# Designing a nanobody against a Thermincola monooxygenase

The target was an antibiotic biosynthesis monooxygenase from Thermincola, possibly a single domain of the full protein.

Target sequence: MIISIGRLVFKPGMEAKGLETVFENSALGAEQKGCLEATVLQNLDNPAEVLLISKWQDQVSYSNAITNLKRDPKARRLFLKVLPQLEKQPTYASYKILPT

The site combined a helical stretch, including Leu19, Phe23, Ala27 and Glu31, with a short loop and the strand from Leu36 to Thr39. The binder was a nanobody, numbered here sequentially rather than by an antibody scheme.

Starting nanobody: EVQLQASGGGLVQAGGSLRLSCAASGRIAEIGSAAWFRQAPGKEREFVTAISWSSGSTSYTDSVKGRFTISRDNAKNTVYLEMNSLKPEDTAVYYCATRVTWSRNLVLPSSAYDYWGQGTQVTVSS

In the starting design, the nanobody's CDR1 loop lay mainly against the helix, while CDR3 followed the strand. There, the binder's Arg99 formed a salt bridge with the target's Glu37, and its Trp102 and Arg104 made backbone hydrogen bonds with the target's Ala38 and Leu36, respectively.

Nothing was measured in a laboratory: every structure and outcome below was computed. Each candidate was made from the best design so far and compared with it. Mutations always refer to the binder.

## 1. S54F

The binder's Ser54, in CDR2, had no stable contact with the target. As a result of S54F, predicted affinity was lost, and the mutation was dropped. The candidate could not be placed reliably on the target, so the contacts offered no explanation.

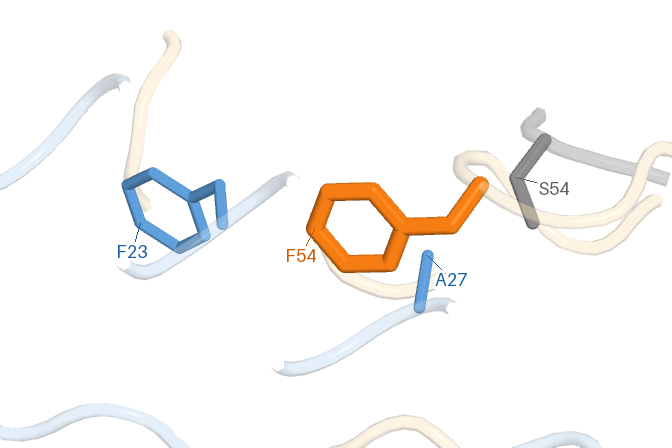
S54F near the target's Phe23 and Ala27, with the old side chain in gray, the new one in orange and target residues in blue. Only one of the repeated predictions is pictured each time, with dashes for its possible hydrogen bonds; only those that persist from model to model count as bonds in the text.

## 2. T101Q

In CDR3, Thr101 packed against the target's Thr39 and hydrogen-bonded to it. The model suggested that T101Q left affinity far lower than before. No dependable complex emerged, and threonine stayed. Glutamine can also form hydrogen bonds, but its polar group lies farther from the backbone and may have overshot this close partner.

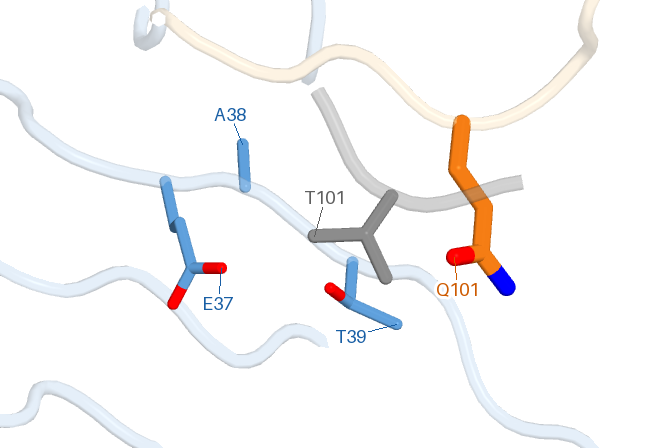
T101Q beside the target's Glu37, Ala38 and Thr39.

## 3. R27Y

Arg27, in CDR1, rested on the target's Leu19 and Phe23. After R27Y, the binder was predicted to bind more loosely. Its position became uncertain, and the candidate was set aside. Tyrosine might seem suited to a hydrophobic patch, but its rigid ring perhaps could not follow the surface as arginine's flexible chain did.

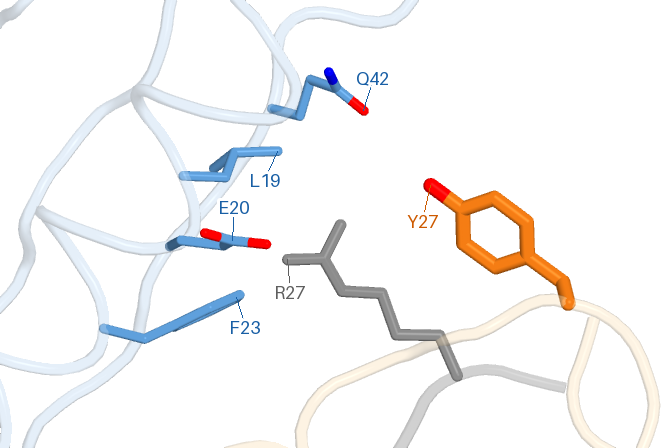
R27Y laid onto the earlier design's pose, with the target's Leu19, Glu20, Phe23 and Gln42.

## 4. S103R

Ser103, in CDR3, only grazed the target's Leu36 and Glu37. The S103R variant was a much weaker predicted binder than the best design so far. It had no well-defined binding mode and was discarded. Although a nearby glutamate could attract arginine, this position lay between two residues bonded to the target's backbone, where the loop's shape probably mattered more than charge.

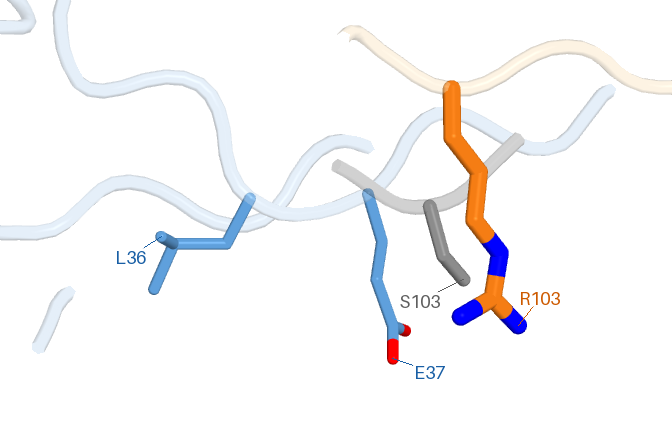
S103R next to the target's Leu36 and Glu37.

## 5. T101L

This candidate put leucine in place of Thr101, the hydrogen-bonding partner of the target's Thr39. The main point about T101L was that it greatly weakened the modelled interaction. No trustworthy placement was found, and the starting design remained the best so far. Leucine is larger than threonine and lacks a hydroxyl; together with the glutamine result, this suggested a need for a small polar side chain.

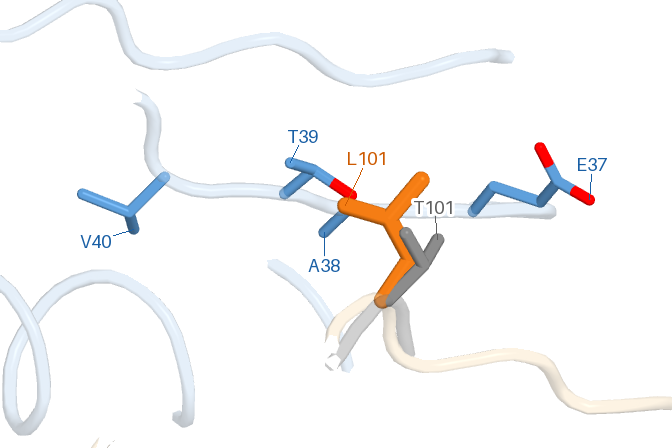
T101L superimposed on the earlier design's pose, with the target's Glu37, Ala38, Thr39 and Val40.

## 6. S52R

Ser52, in CDR2, made no lasting contact with the target. As a result of S52R, a great deal of predicted affinity was gained, and this candidate became the best design so far.

Arg52 itself only brushed the target's Glu31, but the interface shifted elsewhere. The binder's Ala29 and Ile31 now packed on the target's Phe23, and its Trp102 on the target's Glu31, while Thr101 lost its packing against the target's Thr39 but kept the hydrogen bond. A positive charge near the acidic helix may have helped settle the whole nanobody, although so light a direct contact did not fully explain the gain.

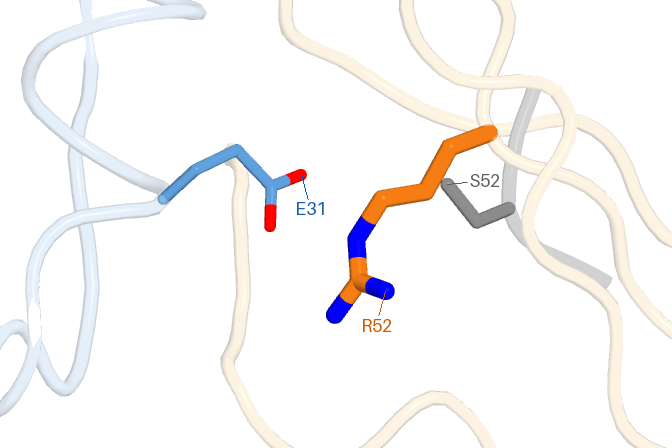
S52R and the target's Glu31.

## 7. R27K and S103G

Arg27 now lay lightly against the target's Ala16, Leu19, Glu20 and Phe23, and Ser103 against its Leu36 and Glu37. The model suggested that R27K with S103G left affinity far below that of the best design so far. The complex was poorly defined, and neither mutation was kept. Lysine preserves charge but lacks arginine's flat guanidinium group, while glycine loosens the backbone; this candidate could not separate the two effects.

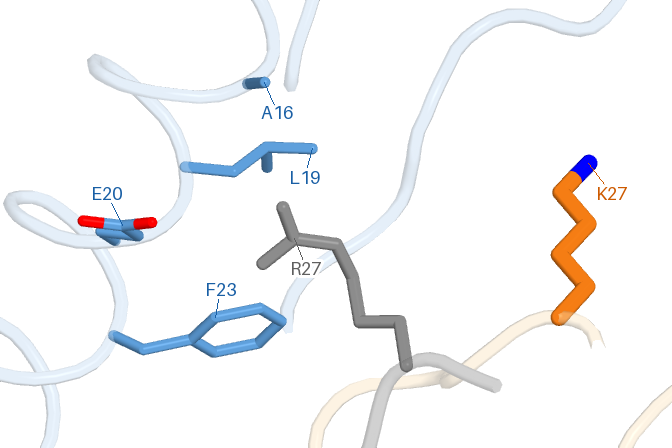
R27K laid onto the earlier design's pose, with the target's Ala16, Leu19, Glu20 and Phe23.

## 8. I31T and W102Y

The binder's Ile31 packed on the target's Phe23, Ser26 and Ala38. Trp102 covered the target's Ala30, Glu31 and Cys35 through Ala38, hydrogen-bonding to Glu31 and, through the backbone, to Ala38. After I31T and W102Y, binding was expected to be much looser, and both were rejected.

Thr31 packed only on the target's Ala27. Tyr102 retained most of tryptophan's contacts but lost those with Glu31. The binder's Ala29 also left the target's Phe23, and Thr101 traded its hydrogen bond to the target's Thr39 for packing. Both smaller side chains plausibly loosened the hold on the helix, though neither could be blamed individually.

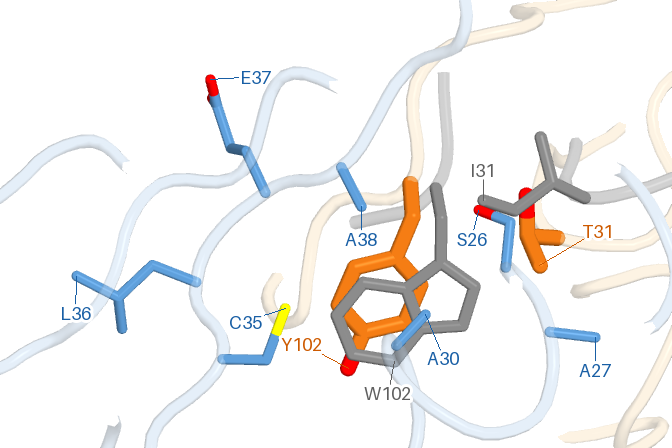
W102Y and I31T among the target's Ser26, Ala27, Ala30 and Cys35 through Ala38.

## 9. W102M

Here Trp102, which bridged the target's helix and strand, was changed alone. The W102M variant was predicted to be a far weaker binder than the best design so far. It could not be docked with confidence, and tryptophan stayed. Methionine is hydrophobic, but it probably could not replace the broad indole ring or its hydrogen bond to the target's Glu31.

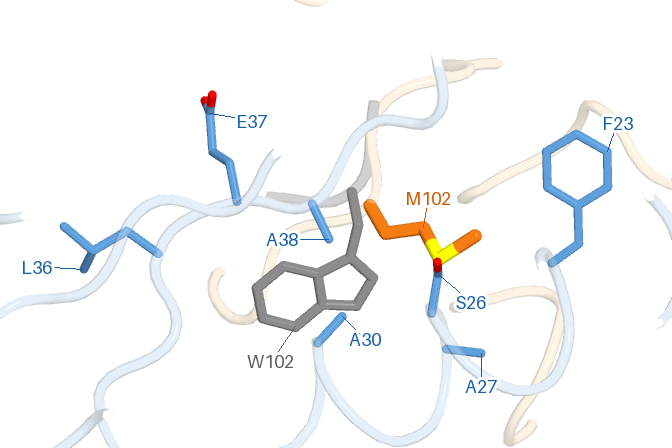
W102M with the target's Phe23, Ser26, Ala27, Ala30 and Leu36 through Ala38.

## 10. G32K

Gly32, in CDR1, had no consistent contact with the target. What mattered about G32K was that it sharply weakened the predicted interaction. No reliable arrangement was obtained, and glycine was retained. Lost contacts could not explain this; glycine may have allowed a backbone shape or close fit that positioned the neighbouring Ile31.

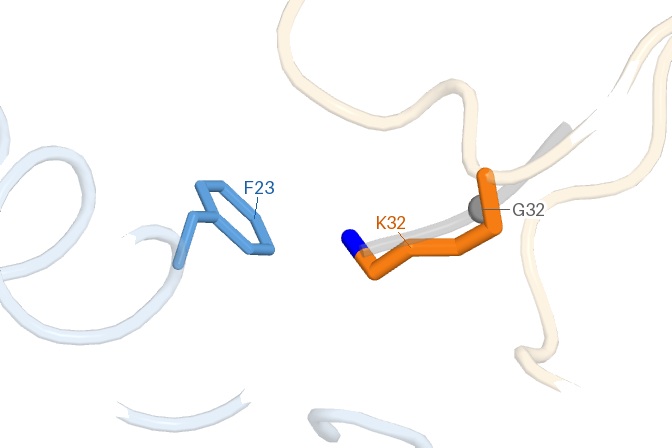
G32K near the target's Phe23.

## 11. E30D and S55D

Glu30, in CDR1, skimmed the target's Phe23, and Ser55, in CDR2, skimmed the target's Glu31. As a result of E30D and S55D, much predicted affinity was lost. The binding mode became uncertain, and the pair was dropped. A new negative charge beside the target's Glu31 was a plausible cause, but the shortening at position 30 could also have contributed.

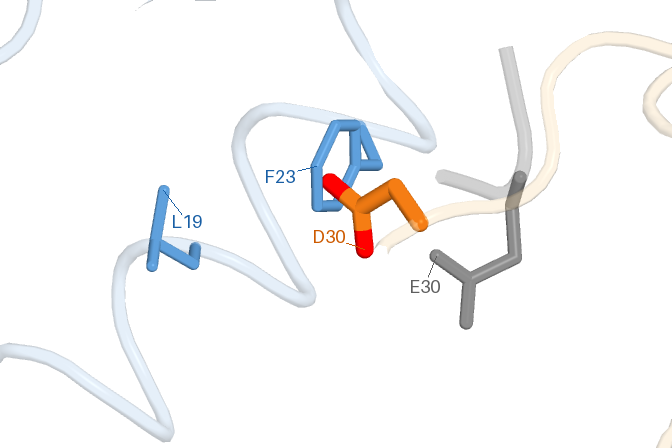
E30D superimposed on the earlier design's pose, with the target's Leu19 and Phe23.

## 12. A29F

Ala29, in CDR1, packed against the target's Phe23. The model suggested that A29F left affinity about where it was, so alanine was kept. Phe29 met the same target residue, while the binder's Thr101 exchanged its hydrogen bond to the target's Thr39 for packing. The position apparently had room for a ring but little to gain from it.

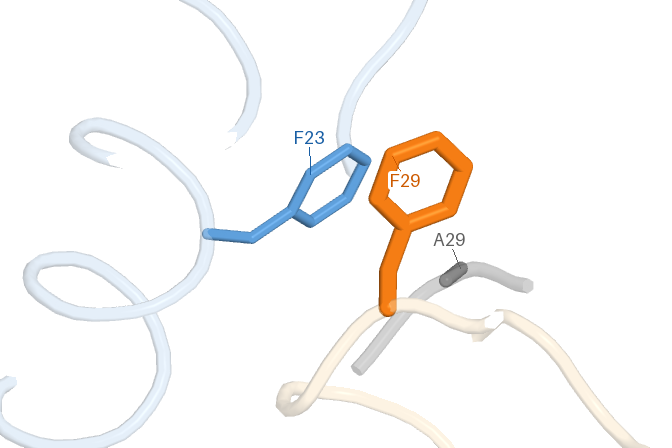
A29F against the target's Phe23.

## 13. S103G

This time Ser103, at the edge of the target's Leu36 and Glu37, became glycine with no accompanying mutation. After S103G, the binder was expected to bind far more loosely. It had no convincing placement and was discarded. S103G alone could thus account for the loss in candidate 7, leaving the effect of R27K unknown. Since arginine also fared badly here, serine probably supported the local loop geometry.

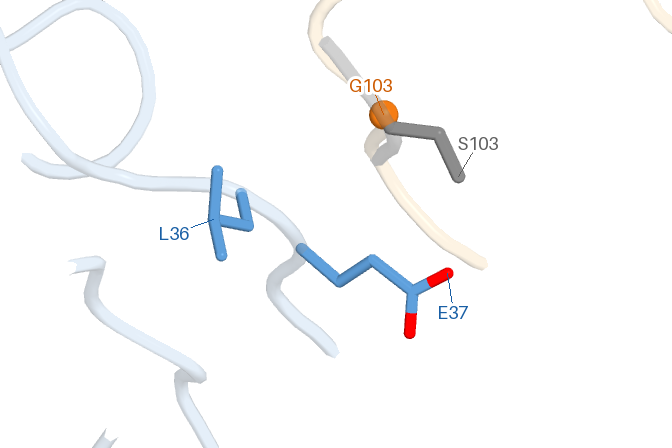
S103G beside the target's Leu36 and Glu37.

## 14. S55Y

Ser55 made only glancing contact with the target's Glu31. The S55Y variant was essentially no different in predicted binding from the best design so far, and was not carried forward. Tyr55 packed on the target's Ala27, Leu28 and Glu31. Evidently a large neutral residue could fit here, but added contact did not guarantee a better design.

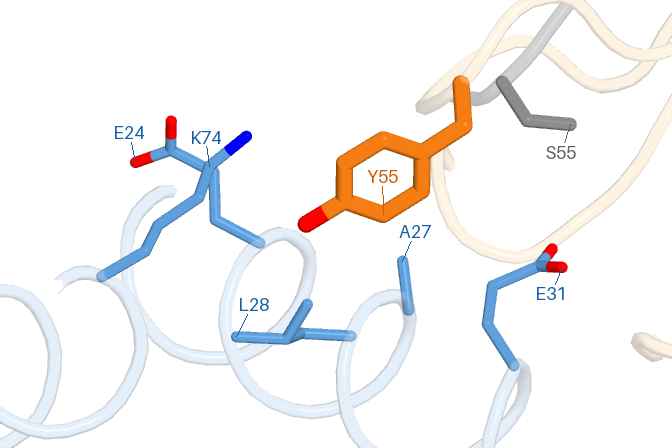
S55Y with the target's Glu24, Ala27, Leu28, Glu31 and Lys74.

## 15. E30L and T101S

The binder's Glu30 lightly touched the target's Phe23, and Thr101 hydrogen-bonded to the target's Thr39. The point to note about E30L with T101S was that it strengthened the predicted interaction. Both mutations joined S52R in the best design so far.

Leu30 brushed the target's Phe23, Glu24 and Ala27, and Ser101 preserved the hydrogen bond. The binder's Ile31 gained packing on the target's Ala30, although Arg99 lost its salt bridge to the target's Glu37. Leucine may have suited a hydrophobic patch bordered by acids, while serine kept the small hydroxyl that glutamine and leucine lacked at position 101. Neither mutation was tested alone, so the credit could not be divided.

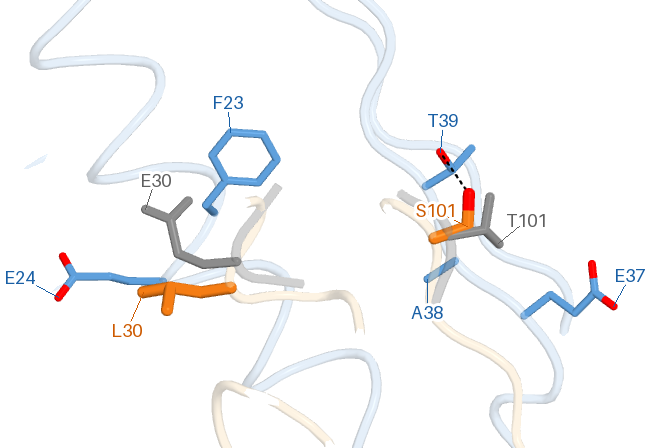
T101S and E30L with the target's Phe23, Glu24, Glu37, Ala38 and Thr39.

## 16. W102R

Trp102 still packed on the target's Ala30, Glu31 and Cys35 through Glu37, with hydrogen bonds to Glu31 and the Ala38 backbone. As a result of W102R, predicted affinity fell steeply. No credible complex formed, and the mutation was rejected. Despite the neighbouring glutamates, charge apparently could not substitute for a large ring filling the space between helix and strand.

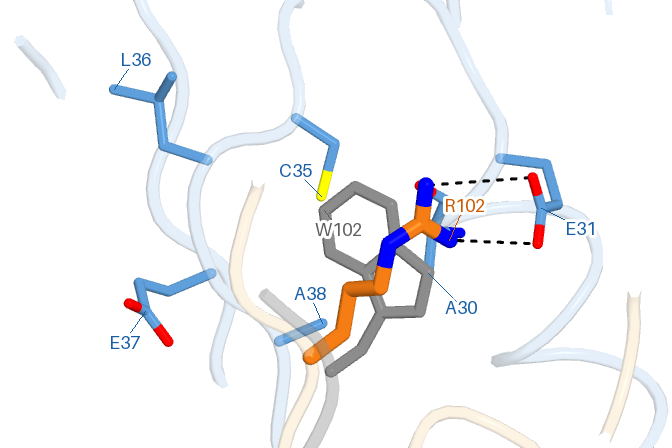
W102R among the target's Ala30, Glu31 and Cys35 through Ala38.

## 17. S54F

The mutation from candidate 1 was tried again, in a binder whose Ser54 now just reached the target's Ala27. The model suggested that S54F left affinity higher than before, and it was kept.

Phe54 packed on the target's Glu24, Ala27 and Leu28. The binder's Ile31 also gained packing on that Ala27, and Ser55 formed a hydrogen bond to the target's Glu31. The intervening mutations had probably brought CDR2 into a position where the ring could lie on the helix. The same substitution therefore had opposite predicted effects in two backgrounds.

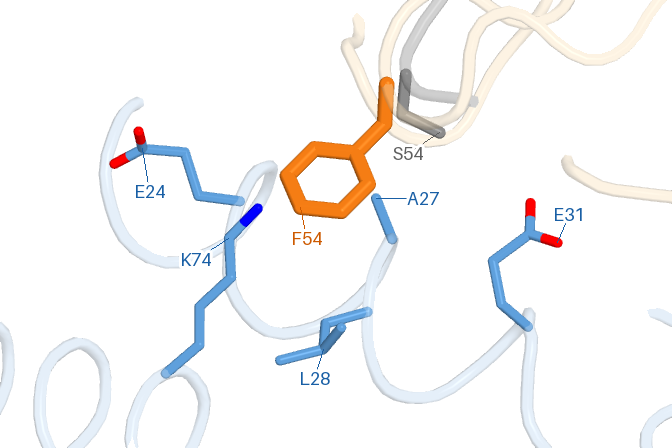
S54F with the target's Glu24, Ala27, Leu28, Glu31 and Lys74.

## The final design

Candidate 17 was the best overall, carrying E30L, S52R, S54F and T101S. It was predicted to bind far better than the starting nanobody, with a confidently modelled interface.

Final sequence: EVQLQASGGGLVQAGGSLRLSCAASGRIALIGSAAWFRQAPGKEREFVTAIRWFSGSTSYTDSVKGRFTISRDNAKNTVYLEMNSLKPEDTAVYYCATRVSWSRNLVLPSSAYDYWGQGTQVTVSS

In this complex, the binder's Arg52 formed a salt bridge with the target's Glu31. Arg99 again paired with the target's Glu37, to which the binder's Ser103 also made a hydrogen bond.

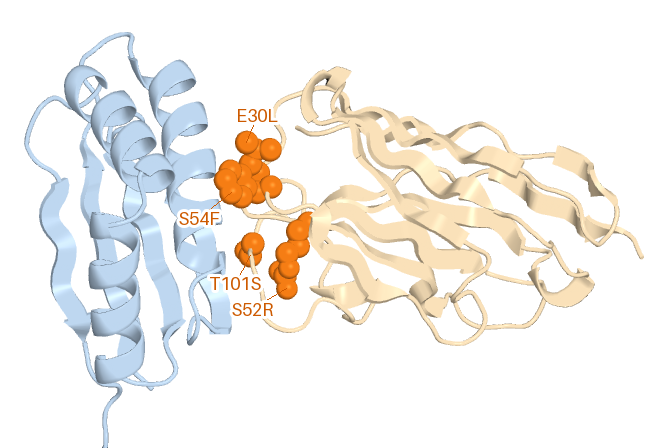
The whole final complex, with the target in pale blue, the binder in pale orange and side chains that differ from the start as orange spheres.

## What this target wants from a binder

Along the target's strand, the predictions favored a closely fitted CDR3: tryptophan at binder position 102, a small hydroxyl side chain at 101 facing the target's Thr39, and serine at 103. Backbone hydrogen bonds from positions 102 and 104 held this segment in register.

On the helix, they favored hydrophobic cover. The binder's Arg27, Ala29, Leu30 and Ile31 gathered around the target's Phe23, and Phe54 lay over its Ala27 and Leu28, helping only after other changes were in place. The largest single gain came from arginine at binder position 52, facing the target's Glu31.

The predictions argued against replacing the binder's Trp102 or Ser103, enlarging position 101, or putting tyrosine at 27 or lysine at 32. Less certainly, because they were tested only in pairs, they disfavored threonine at 31 and aspartate at 30 or 55. Aromatic rings at 29 and 55 were tolerated but brought no predicted benefit.